Designing a nanobody against Holospora SecB

The target is the protein-export protein SecB from Holospora: MQQNFQDPLFSGKTSSSFDGEEAVESGDSVDLDLVFQHIVDCSVECPSPFVLSEQDGKEPETQVSVDVAAEGEGEHFQVVIGIRVEMVKDQKPACIIELKYAGYFLIKNASKDMYPFLLYVNCPNILWPSVRNWIRVVTLECGLPGLQLGSIDFTDILRKKIKDSQQSEA

The starting nanobody, numbered sequentially like the target and not by an antibody scheme: QVKLEESGGGLVQAGGSLRLSCAASGRDFELYNMGWFRQTPGKERELVAAITFYDGSTHYADSVKGRFTISRDNAKSTVYLQMNSLKPEDTAVYYCAARDGYTGENYWGPGTQVTVSS

A model of the two together, with the target as the first chain:
């Protein structure tokens, strides 16, 4: 007797062909809407910006750490990008900027297996230009050249979360 | 984008055991939900077992629960189905499946025959 196996992992396109087509960027049938966005928390400590601009033959280094958190249920989700920018010269931190930046999203027509990608890749990609610009403006106000952050591959962040989850279960 | 190939099928007596393997080639195995389906002639393909990529949660059809165990090894890009206490009703072609949750696409292996004799 075949029981009704709940299959959120293969639902939606369970009768797909064996063509094996290249993955296309999602979103054609999924509705993903950013309702609003806001700063959750931030800090800026830049006590000695002059040290970073000194012409002493030493090059400053910029260290950037990015993480993503998501929570919600149903169609409503909050996604938060956490970023830390640390400008270091001669192994001493000279400027430290931290930001937690949230977006509130409405997600419709998504199967359960899509949510890790929607929350940890698509949503952060939507927020990233705002985070990038905030960092640029803040570094300018710290008396520094405006820091222009590049693109982030949020799929790499998702891979790291999977690795961390697997270590915790082992 | 991912290519799947099953192995380990064959003929076994009722009450016996088999272990199926599915080797995946291509990138991003760690981002796919993996599963095993089976099909008997004249019936539709049915899900037997699945394992998520995100937290490793497992799911089983009621007819195999307690007898079959799915597992995955991301380092070897391989998913396994341990089949114990086999019954003639388990006779089928078993297919490995991968689901890309980003695109919603499913990928299938060519299948491996499992035959359980009484």

All structures here are computed, and every binding outcome is a prediction drawn from them, not a measurement.

1. Introduce E30->W and what you get is a predicted decline in binding. In the starting design, E30 of CDR1 lies against target R159 and forms a salt bridge with it, while the variant has no reliable docked position. Tryptophan adds bulk and cannot supply the negative charge, either of which could be responsible. The starting design remains the incumbent.

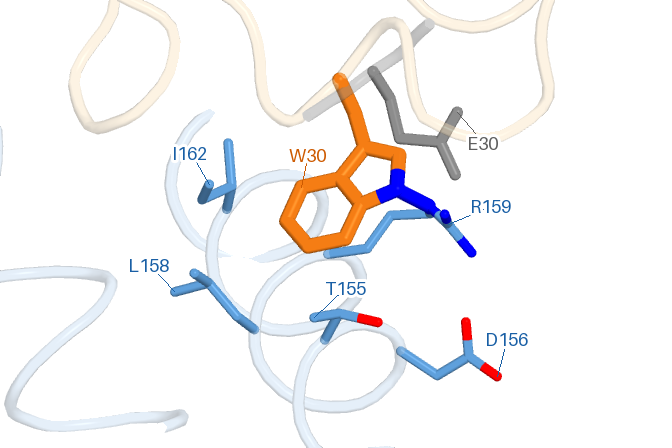
E30->W near target R159, with the old side chain gray, the new one orange and the target's residues blue. Dashes in these pictures mark polar contacts in a single prediction; the text follows the consensus of the predictions, so the two can differ.

2. Y54->I, in CDR2, is predicted to be about neutral. The tyrosine touches target P116, Y120 and L158, whereas the shorter isoleucine keeps only P116. The nanobody also shifts, bringing its A50 against target L9, which may offset the loss. The change is not kept.

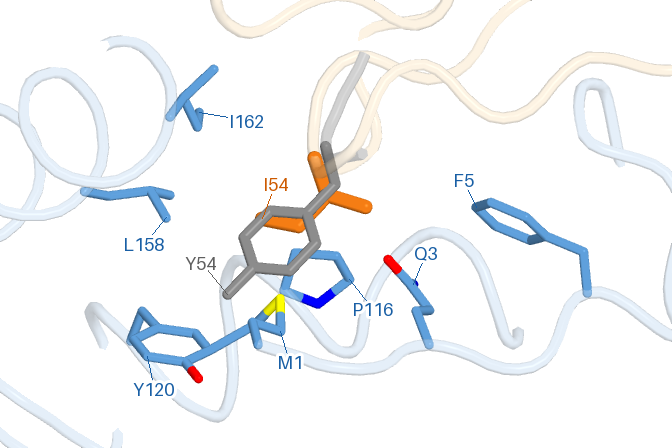
Y54->I with target P116, Y120 and L158.

3. F53->N, when placed in the incumbent, shifts predicted binding unfavorably. This CDR2 phenylalanine rests on target P116, F117 and I162, a hydrophobic patch on the helices. With asparagine, the complex can't be modelled with confidence. A small polar amide is presumably a poor cover for that greasy surface.

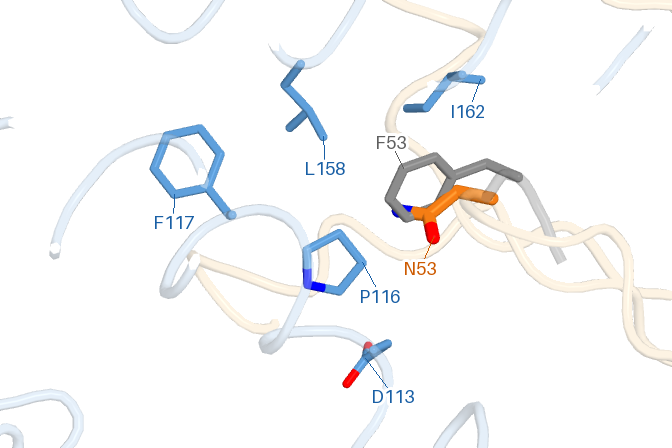
F53->N with target P116, F117 and I162.

4. Here's the deal with L31->W/T103->V: it is expected to bind worse. L31 in CDR1 sits among target F117, L158 and R159, while T103 in CDR3 has no stable contact. No dependable pose emerges for the pair. Tryptophan may be too large for the site, but this round can't separate its effect from the valine's.

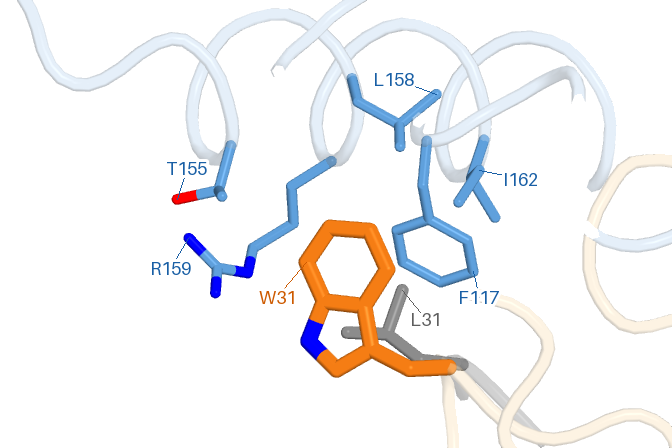
L31->W with target F117, L158 and R159.

5. Introducing I51->W/F53->L decreases predicted affinity. Binder I51 makes no consistent contact with SecB, and F53 covers the patch from round 3. The variant's placement is uncertain. Leucine may fill the patch less well than a ring, or tryptophan may disturb the nanobody's own packing at the base of CDR2.

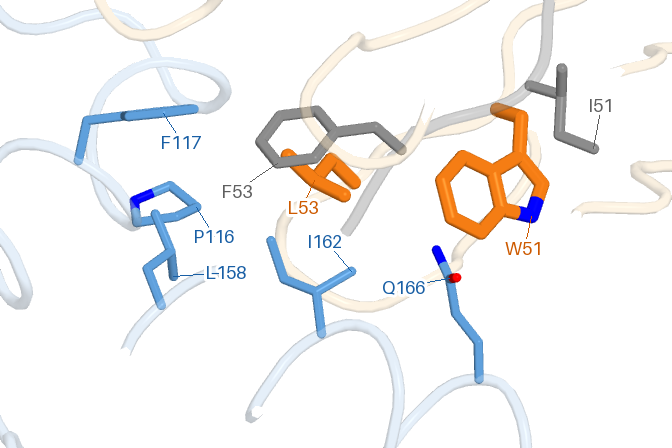
I51->W/F53->L near target P116, F117 and I162.

6. Make the CDR3 changes R99->L/N106->I and you get a drop in predicted binding. R99 salt-bridges to target D113, lies against D113 and F10, and hydrogen-bonds to the backbone of L9. Binder N106 only grazes target F10. The variant finds no convincing pose. Leucine can make neither polar link, which is a plausible cause, though the isoleucine may contribute.

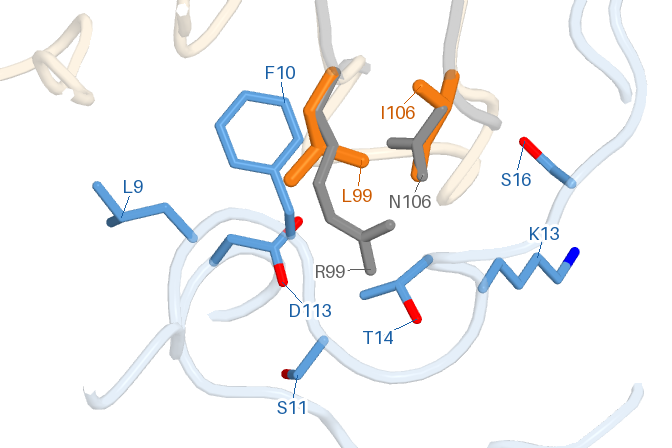
R99->L/N106->I laid onto the incumbent's pose, with target L9, F10 and D113.

7. Y102->S, in CDR3, is predicted to give a better binder. Tyrosine touches target F117 and N122, while serine keeps only F117 and the pose moves. The contacts alone don't explain the gain, though removing a bulky ring may let the nanobody settle more comfortably. This variant becomes the incumbent.

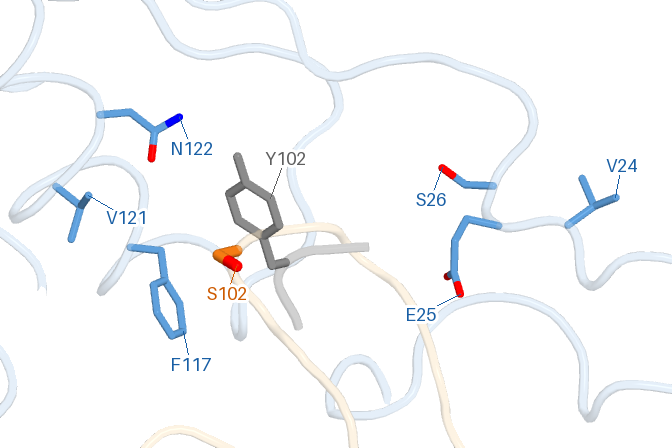
Y102->S with target F117 and N122.

8. N33->V/Y54->A, placed in the new incumbent, shifts predicted binding sharply for the worse. N33 in CDR1 lightly brushes target L9, F10 and D113, and Y54 lies on target P116, Y120 and L158. The model can no longer place the nanobody reliably. Alanine removes most of a packing surface and valine removes a polar group near an aspartate, so either could matter.

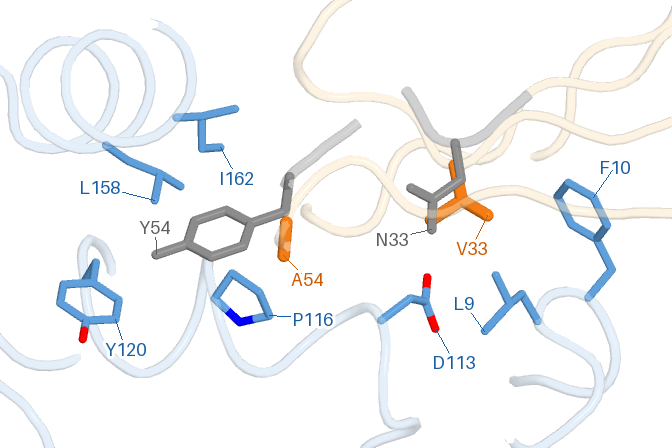
N33->V/Y54->A with target L9, F10, D113, P116, Y120 and L158.

9. With A97->K/G101->P, both in CDR3, the deal is weaker predicted binding. Position 97 trades contact with target F10 for a salt bridge to target E22. Proline at 101 presses on target D113 and F117, which glycine only skimmed. But the pose shifts, binder L31 loses target L158, and binder F37 and R99 both lose target F10. The new contacts apparently don't pay for the lost hydrophobic packing.

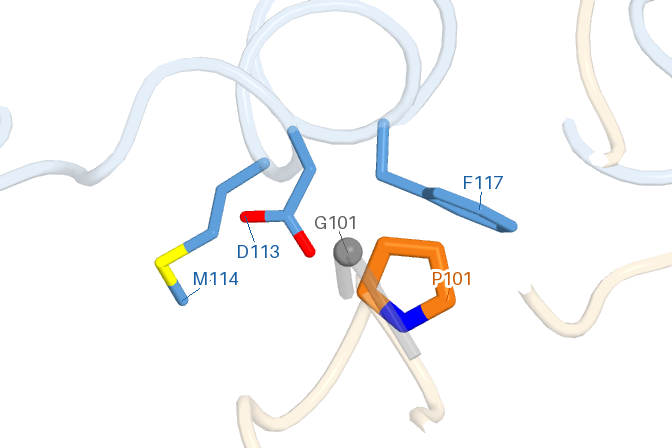
G101->P with target D113, M114 and F117.

10. Introducing H59->N leaves predicted affinity about unchanged. This CDR2 histidine touches target F5 and L9 in the starting design but has no lasting contact in the incumbent. Asparagine just brushes target P8 in a shifted pose. The position seems peripheral by now, and H59 stays.

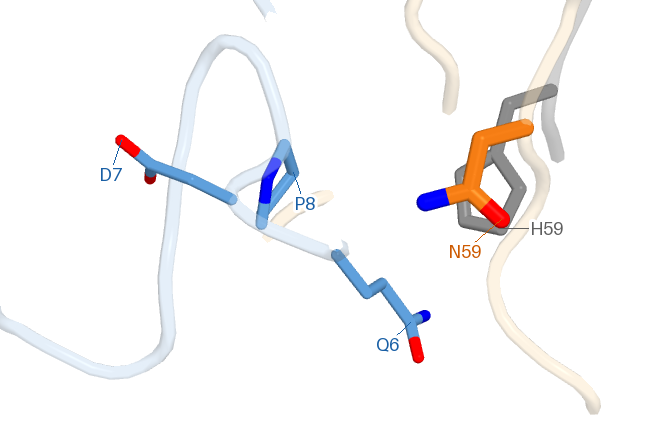
H59->N with target Q6, D7 and P8.

11. Introduce D28->N/E30->H and the result is a steep decline in predicted binding. Both CDR1 acids form salt bridges with target R159, and without them no trustworthy pose appears. Asparagine and histidine are polar but not negative. Together with round 1, this suggests that charge pairing with R159 matters, although D28 is never changed alone.

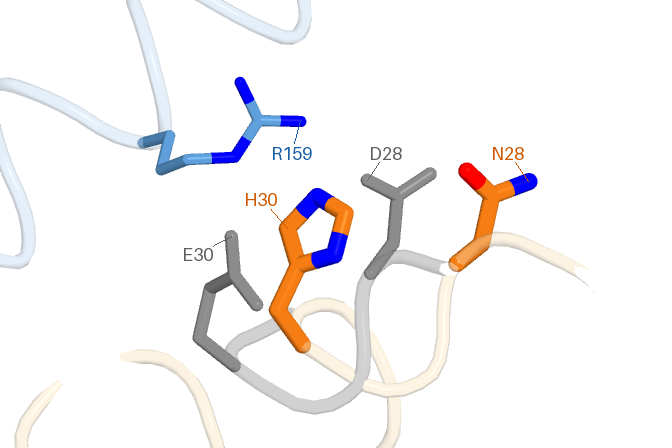
D28->N/E30->H with target R159.

12. R99->K/T103->N comes out as probably neutral in the prediction. Lysine keeps the contact with target F10 and the salt bridge to D113, but drops arginine's hydrogen bonds to target S111 and the backbones of L9 and S11. Position 103 loses a faint touch on target M114, and binder L47 picks up target D7. Set beside round 6, this hints that the positive charge counts for more than the hydrogen bonds. Neither change is kept.

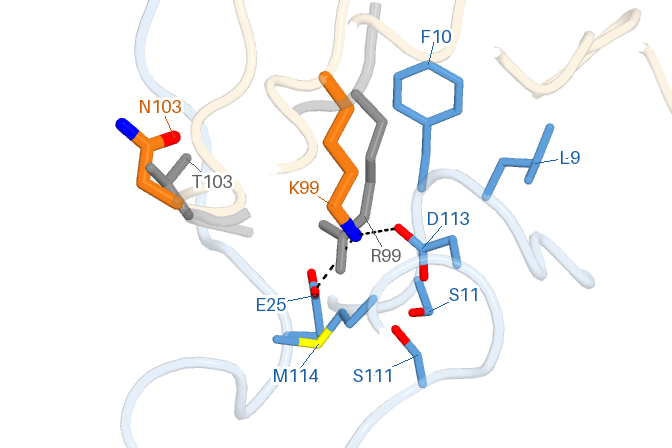
R99->K/T103->N with target F10, S111, D113 and M114.

13. L31->F/G104->Q, when placed in the incumbent, shifts predicted binding favorably. Phenylalanine keeps leucine's contacts with target F117, L158 and R159 and adds T155 and I162. Glutamine in CDR3 lies against target M114, which glycine hardly reached. As the pose shifts, binder F53 gains a backbone hydrogen bond to target Q166, and binder Y54 reaches target K161 and I162. Binder A50 loses target F10, and binder R99 no longer packs against target D113. Fuller coverage of the helices likely explains the gain, though the credit can't be divided. Both changes carry forward.

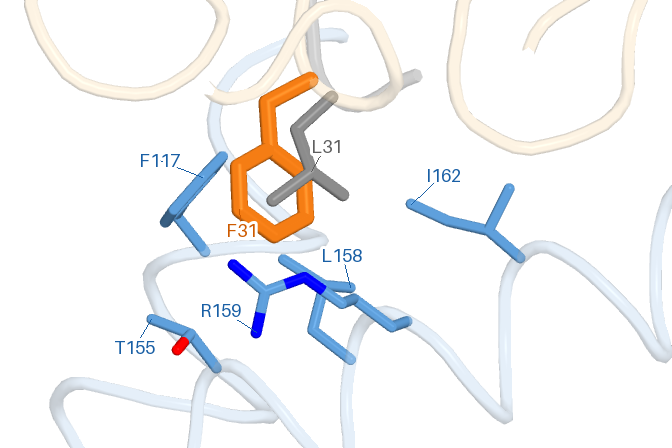
L31->F with target F117, T155, L158, R159 and I162.

14. As for Y54->L, it is predicted to bind far worse. Tyrosine now spans target P116, Y120, L158, K161 and I162, and leucine retains only P116. Binder F53 slips off target P116 and meets D113, while binder R99 loses its salt bridge to D113. Isoleucine is tolerated in round 2, but the ring has more contacts to lose in this pose, which may explain the difference.

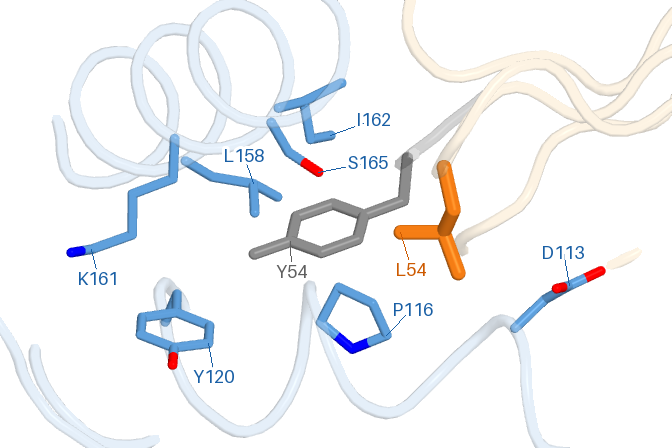
Y54->L with target P116, Y120, L158, K161 and I162.

15. Introducing T52->N/Y54->F into CDR2 increases predicted affinity. Phenylalanine keeps all of tyrosine's partners and adds target S165, plus a backbone hydrogen bond to target Q166. Position 52 leaves target L9 and only just reaches Q166. The pose shifts, and binder F37 loses target F10. The tyrosine hydroxyl looks dispensable, although the gain belongs to the pair. Both changes are kept.

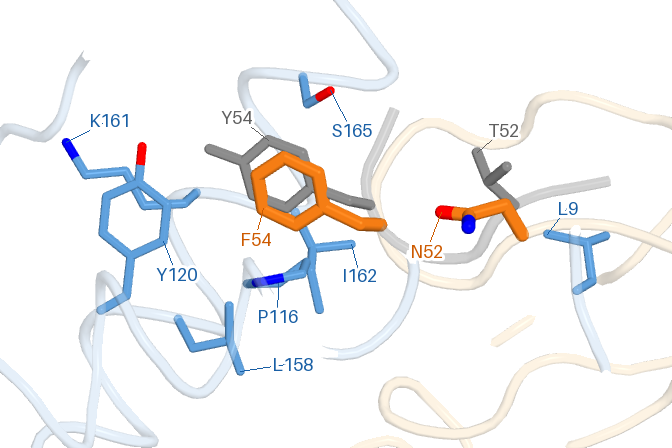
T52->N/Y54->F with target L9, P116, Y120, L158, K161, I162 and S165.

The best design overall carries L31->F/T52->N/Y54->F/Y102->S/G104->Q. It is predicted to bind far better than the start, with moderate confidence in the modelled interface.

Its sequence is: QVKLEESGGGLVQAGGSLRLSCAASGRDFEFYNMGWFRQTPGKERELVAAINFFDGSTHYADSVKGRFTISRDNAKSTVYLQMNSLKPEDTAVYYCAARDGSTQENYWGPGTQVTVSS

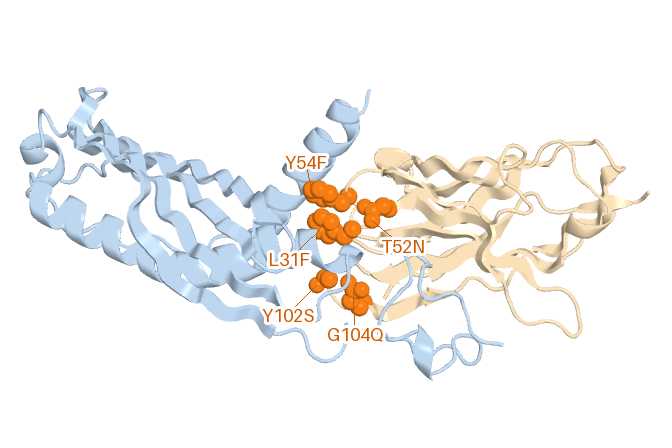
The final complex, with SecB pale blue, the nanobody pale orange and the side chains that differ from the start as orange spheres.

What the predictions favor against SecB is an aromatic cluster on its helices. Phenylalanines at binder positions 31, 53 and 54 together cover target P116, F117, Y120, L158 and I162, and the latter two also make backbone hydrogen bonds to target Q166. Beside them, the acids at binder 28 and 30 pair with target R159. Around the edge, binder N33 hydrogen-bonds to target D113, a small serine at 102 meets target F117, and glutamine at 104 meets target M114. Arginine or lysine at binder 99 suits the earlier poses, but that position and target L9 and F10 are not among the final design's main contacts.

The predictions argue against removing the negative charge opposite target R159, putting asparagine at binder 53, or giving up the ring at 54 once it is fully engaged. Tryptophan at 30, 31 or 51 and the lysine and proline pair at 97 and 101 also appear only in weaker predicted binders, though of these only W30 is tried alone.